Mutating a minibinder against an Aquimarina AraC family regulator

The surface covered by the starting binder lay mostly near the C-terminal end of the target, an AraC family transcriptional regulator from Aquimarina. Helices and short loops there presented leucines, threonines and a tyrosine among charged side chains. All structures and binding outcomes described here were computed, and none was measured.

Target sequence: MTDDKAKSILSSFFELEKAYFYKDINCNLYNTAKRLNTNQAYLSRIVNEYLHMSFREYINKLRIQYLLKIYHDDHKLKYYTVKAIGQELGFKSTNTFRKAFKEYAKTEFSNYKKTSLLLDQQ

Starting binder: MKRRSRREKMEFVEAIVAFARFLAKLKKRGKKALQRKAKRIAKRYAKRGDFEALLRFLEEELKKQ

The binder had 65 residues, so every residue numbered higher belongs to the target. Each mutant was made from the best design so far, called the template, and compared with it.

A20P replaced Ala20, in the binder's first helix, which rested against the target's Thr107, Asn111 and Thr115. Its predicted binding was judged far worse than the template's. No reliable complex emerged, probably because proline lacks a backbone amide hydrogen and distorts helices.

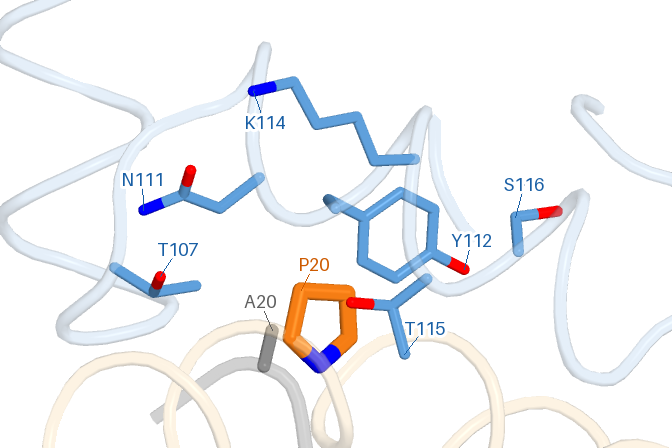
A20P, overlaid on the template's pose near Thr107, Asn111 and Thr115, with the old side chain gray, the new one orange and target residues blue. In every panel, a dashed line is a polar contact in that particular model; the text counts only contacts that most of the models share.

K9R, V17R and K39R came together. Lys9 had formed a salt bridge with Asp73 and a hydrogen bond to the Lys69 backbone, Val17 had touched Ala105 and Tyr112, and Lys39 had touched Leu118. With these mutations, the binder was predicted to hold the target far less firmly, and its placement became uncertain. Putting a long, charged arginine at Val17's nonpolar contact was the likeliest cause, though it was not isolated.

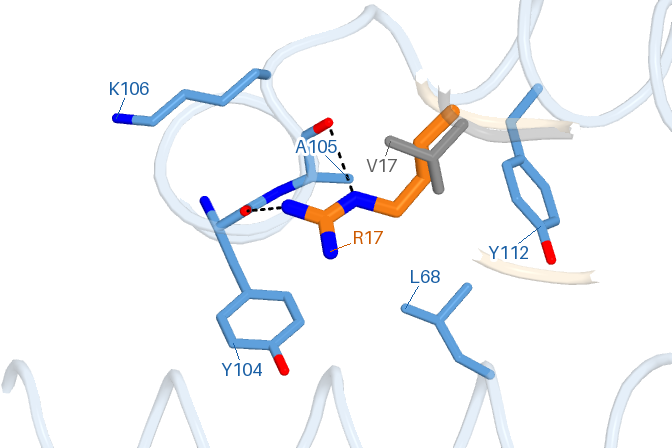
V17R beside the target's Leu68, Ala105 and Tyr112.

A20L enlarged the alanine facing Thr107, Asn111 and Thr115. The modelling suggested a much looser binder, with no dependable bound arrangement. Since leucine suits helices, lack of room was the probable problem.

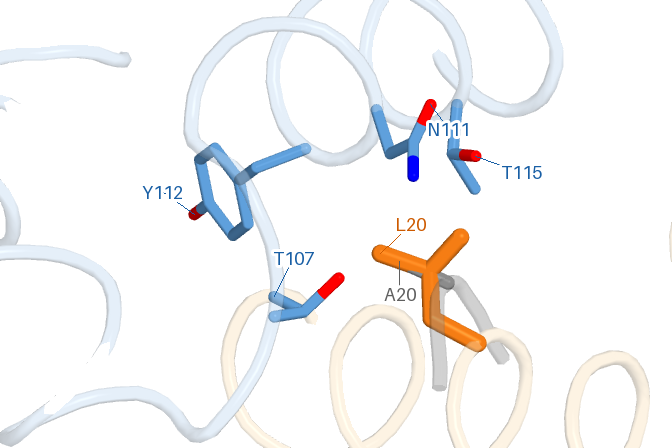
A20L among the target's Thr107, Asn111 and Thr115.

V13I, L23M and A46V changed Val13, which lay against Leu68, Leu23, which grazed Thr115, and Ala46, which met Leu119 from the second helix. Computed binding was judged worse. Ile13 reached Lys69 as well as Leu68, Val46 stayed on Leu119, and Met23 made no lasting contact. Ile16 and Ala20 each lost some packing, hinting that added bulk shifted the first helix.

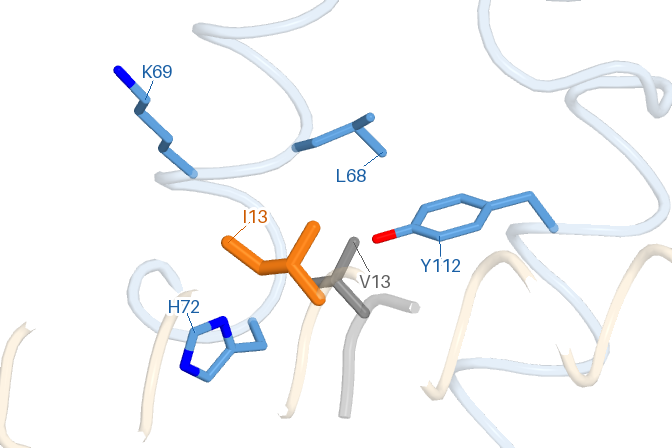
V13I near the target's Leu68 and Lys69.

M1L, R4Q and F12Y altered the binder around Asp120, which touched Met1 and paired with Arg4 in the opening loop. Phe12 had met both Asp120 and His72. The modelled binder held the target less firmly. Tyr12 hydrogen-bonded to His72, but all three positions let go of Asp120, a loss the new bond apparently could not offset.

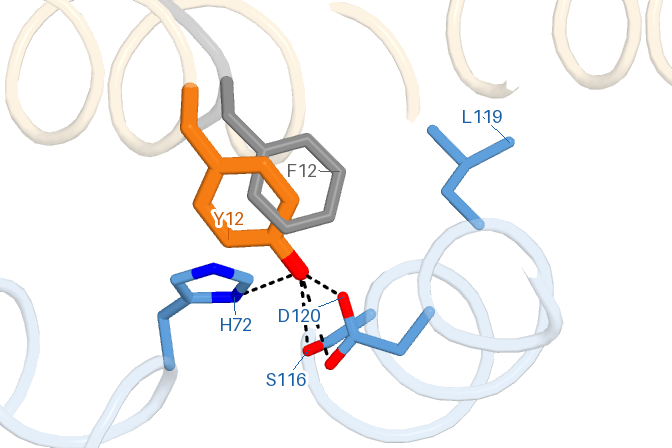
F12Y beside the target's His72 and Asp120.

R21V, A46K and R48W replaced Arg21, which lay along the target loop at Lys106 and Thr107, Ala46 on Leu119, and Arg48, which had no regular partner. The prediction was a far looser binder, with no clear docking position. Shortening residue 21 or pressing a charge against Leu119 could each have contributed.

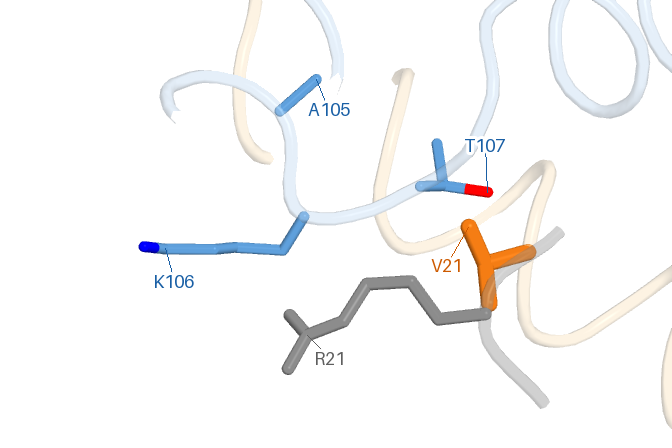
R21V near the target's Lys106 and Thr107.

M1G, K2P and K43Q changed Met1 on Asp120, the unengaged Lys2, and Lys43 on Leu118. Predicted binding was judged about equivalent, so the template stayed. Gly1 left Asp120, Pro2 brushed His72, and Gln43 still met Leu118. Met1 thus seemed dispensable, pointing to R4Q or F12Y in the earlier loss.

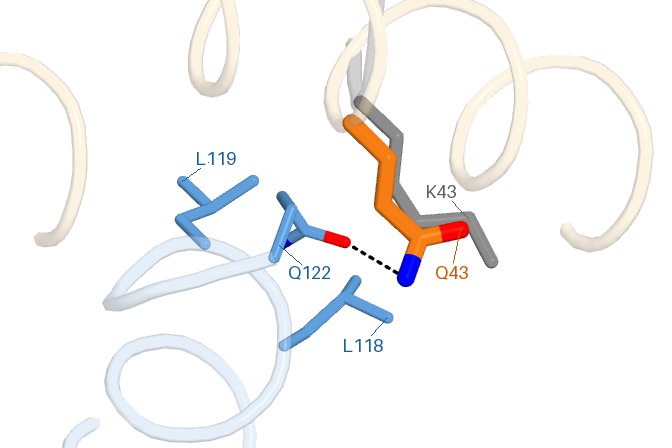
K43Q beside the target's Leu118 and Leu119.

K47N replaced a second-helix lysine that only grazed Gln121. The binder was predicted to hold the target about as firmly, and the mutation was not kept. Asn47 skimmed Gln121 and Gln122, contacts probably too marginal to matter.

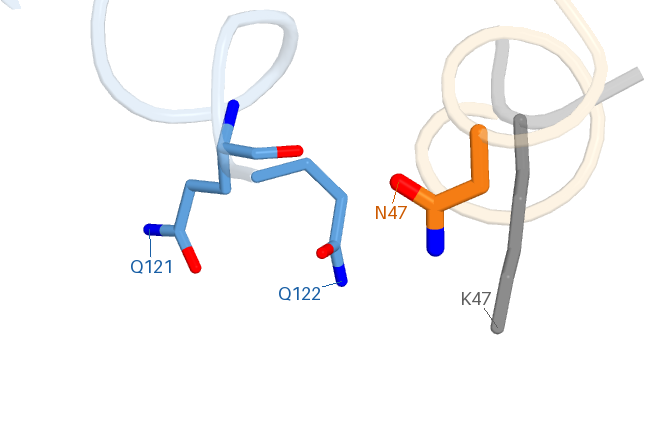
K47N near the target's Gln121 and Gln122.

I16L, K39N and K43Q changed Ile16, nestled among His72, Tyr112, Thr115 and Ser116, and both lysines on Leu118. The computed result was a much looser binder that could not be placed reliably. K43Q had been tolerated before, so suspicion fell on leucine's different branching in a crowded site, or on the shortened residue 39.

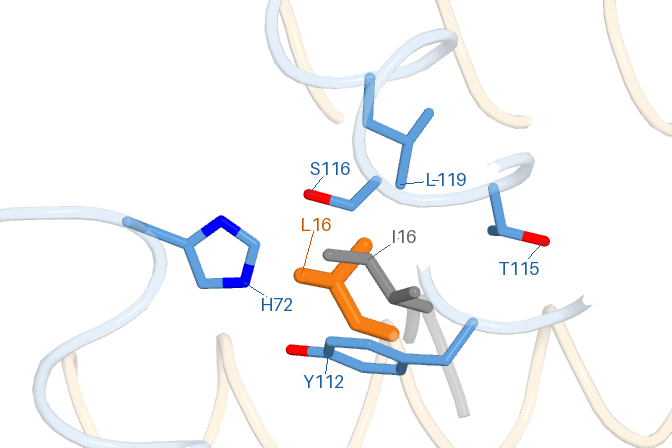
I16L among the target's His72, Tyr112, Thr115 and Ser116.

F51L altered a third-helix phenylalanine with no persistent target contact. Modelled binding was judged roughly equivalent, leaving the template unchanged. Leu51 just reached Leu119, and contacts gained and lost along the first helix seemed to cancel.

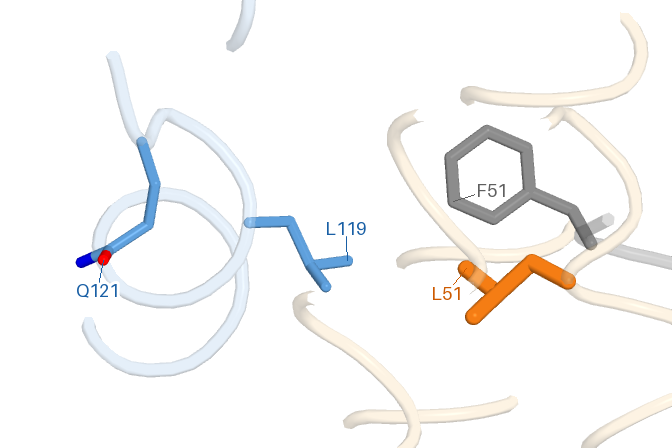
F51L near the target's Leu119 and Gln121.

F12R, I16T and A46T replaced Phe12 on His72 and Asp120, the central Ile16 against Tyr112 and its neighbours, and Ala46 on Leu119. With these, the binder was predicted to hold the target more firmly, and this mutant became the template. Arg12 retained His72 and formed a salt bridge with Asp120. Thr16 kept isoleucine's partners and added Leu119, which Thr46 also touched. The new charge pair was a plausible source of the gain, but no mutation was tested alone.

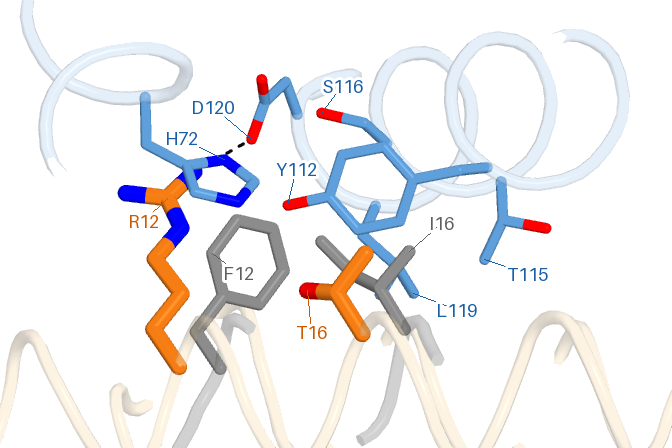
I16T and F12R with the target's His72, Tyr112, Leu119 and Asp120.

L23A trimmed the leucine that grazed Thr115. The expected result was a looser binder than the new template. Ala23 made no lasting target contact, and the binder's Phe19 came away from Leu119. Leu23, one helical turn from Phe19, may have braced that ring.

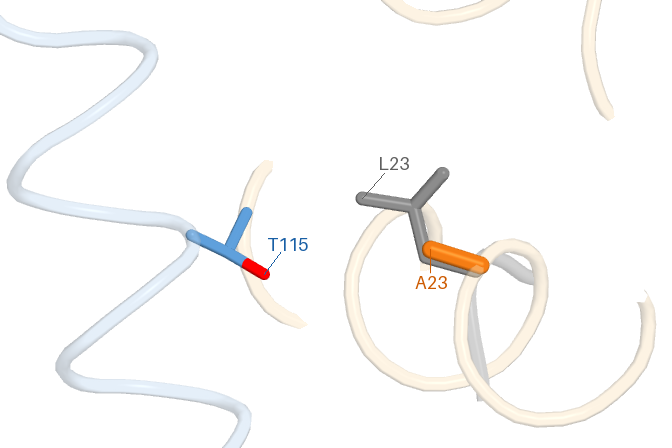
L23A near the target's Thr115.

V17I added one carbon to the valine on Ala105 and Tyr112. Predicted binding was judged better, and the mutation joined the template. Ile17 kept the same partners and presumably filled the space more completely. Elsewhere, Ala20 regained its contact with Asn111, while hydrogen bonds appeared from Lys43 to Gln121 and from Thr46 to the Leu119 backbone.

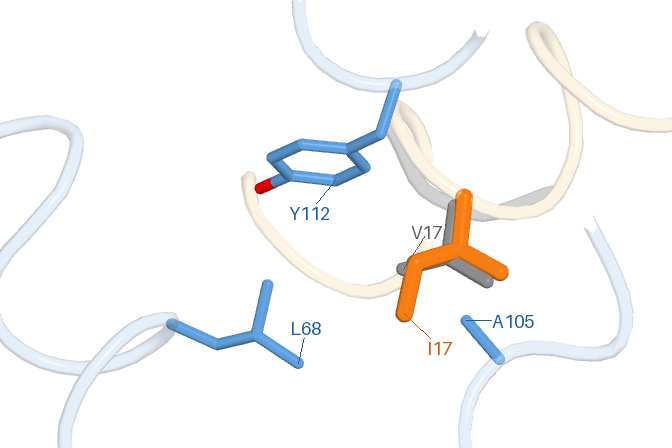
V17I beside the target's Leu68, Ala105 and Tyr112.

K47R exchanged a lysine that now brushed Gln122. The modelled binder held the target about as firmly, so Lys47 stayed. Arg47 rested more fully on Gln122, but Thr46 lost its hydrogen bond, perhaps an even trade.

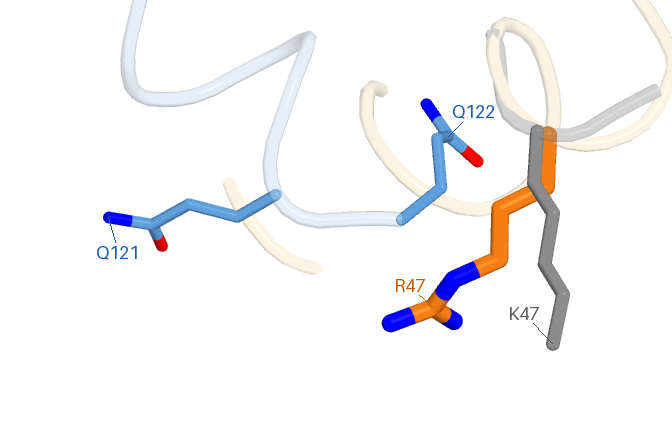
K47R near the target's Gln121 and Gln122.

L23I, A24G and K47R changed residues in light contact: Leu23 with Thr115 and Leu118, Ala24 with Asn111, and Lys47 with Gln122. The prediction was a looser binder. Ile23 and Gly24 disengaged, Arg47 only skimmed Gln122, and Thr46's hydrogen bond disappeared. Since K47R alone had been neutral, the likelier causes were losing leucine's shape or weakening the helix with glycine.

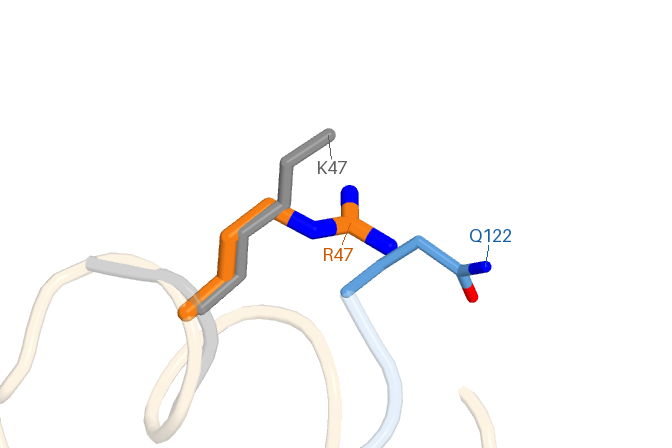
K47R beside the target's Gln122.

R12S, T16S and K47S replaced Arg12 on His72 and Asp120, Thr16 among Tyr112, Thr115, Ser116 and Leu119, and Lys47 near Gln122. Computed binding was judged far worse, and no trustworthy complex was found. Serine could supply neither Arg12's charge nor Thr16's methyl group, losses that probably outweighed the change at tolerant position 47.

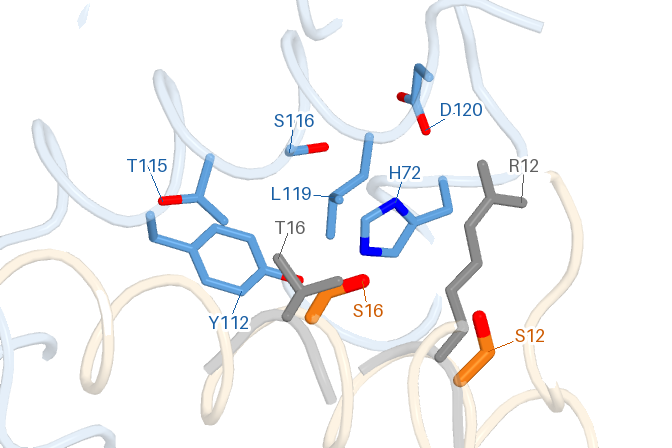
T16S and R12S, overlaid on the template's pose near the target's His72, Tyr112 and Asp120.

I17V, A20L and K43R changed Ile17 on Ala105 and Tyr112, Ala20 on Asn111 and Thr115, and Lys43 on Leu118 and Gln121. The binder was predicted to hold the target far less firmly, and its position was unresolved. Valine undid an earlier gain, but crowding by Leu20 probably dominated, given its effect alone on the starting design.

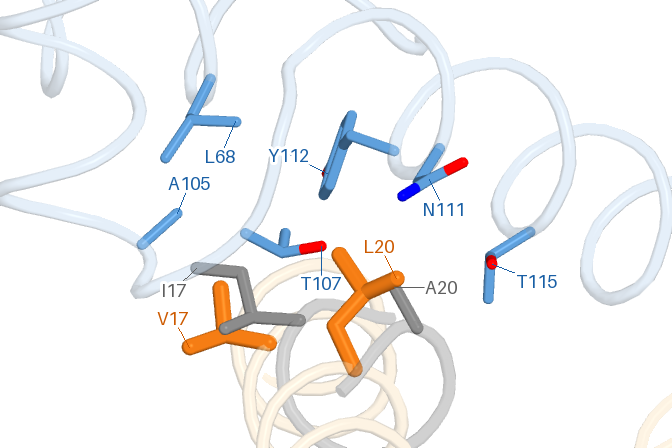
A20L and I17V with the target's Ala105, Asn111, Tyr112 and Thr115.

R6K, R12E and L23I replaced Arg6, near the similarly charged Lys69, Arg12 on His72 and Asp120, and Leu23, which skimmed Thr115 and Leu118. The modelling gave a much looser binder. Glu12 hydrogen-bonded to His72 but set a negative charge beside Asp120, while Lys6 and Ile23 had no regular partners. Turning attraction into repulsion was the likeliest cause, although L23I may have added to it.

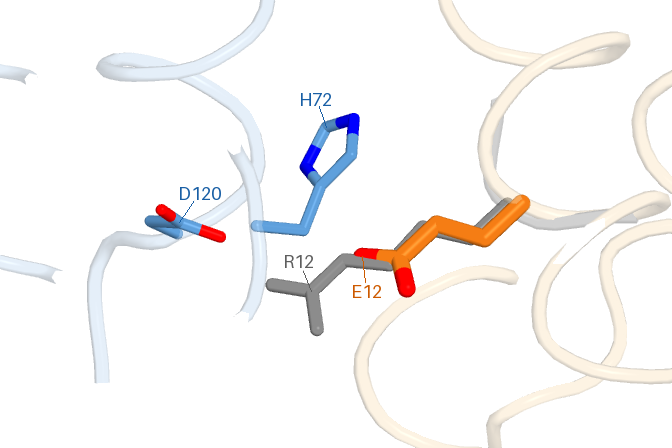
R12E beside the target's His72 and Asp120.

The best design carried F12R, I16T, V17I and A46T. Its predicted binding was far better than the starting binder's, and its interface was modelled with confidence.

Final binder: MKRRSRREKMERVEATIAFARFLAKLKKRGKKALQRKAKRIAKRYTKRGDFEALLRFLEEELKKQ

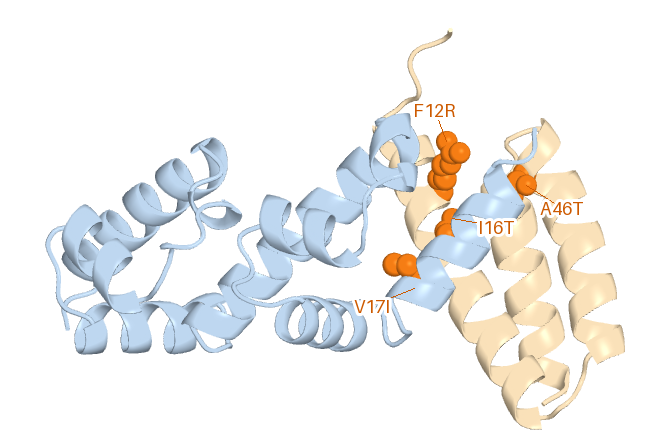
The final complex, with the target pale blue, the binder pale orange and the side chains that differ from the start as orange spheres.

Overall, the predictions favored an interface carried by the binder's first helix, especially positions 12, 16, 17 and 20. They favored arginine at 12, opposite the target's Asp120, and a beta-branched side chain at 16, with threonine in the best design, though both preferences came from combined mutations. Single mutations supported isoleucine at 17 against Ala105 and Tyr112, a small alanine at 20 against Asn111 and Thr115, and leucine at 23, apparently as a support for Phe19.

Around this core, the best design kept Lys9 paired with Asp73, Val13 on Leu68, and Arg21 along Lys106 and Thr107. Its second helix covered Leu118 and Leu119 through Lys39, Lys43 and Thr46, while positions 1, 2, 47 and 51 tolerated some change. The predictions argued most directly against proline or bulk at 20 and truncation at 23, and less directly against negative charge at 12, arginine at 17, or shrinking both 12 and 16 to serine.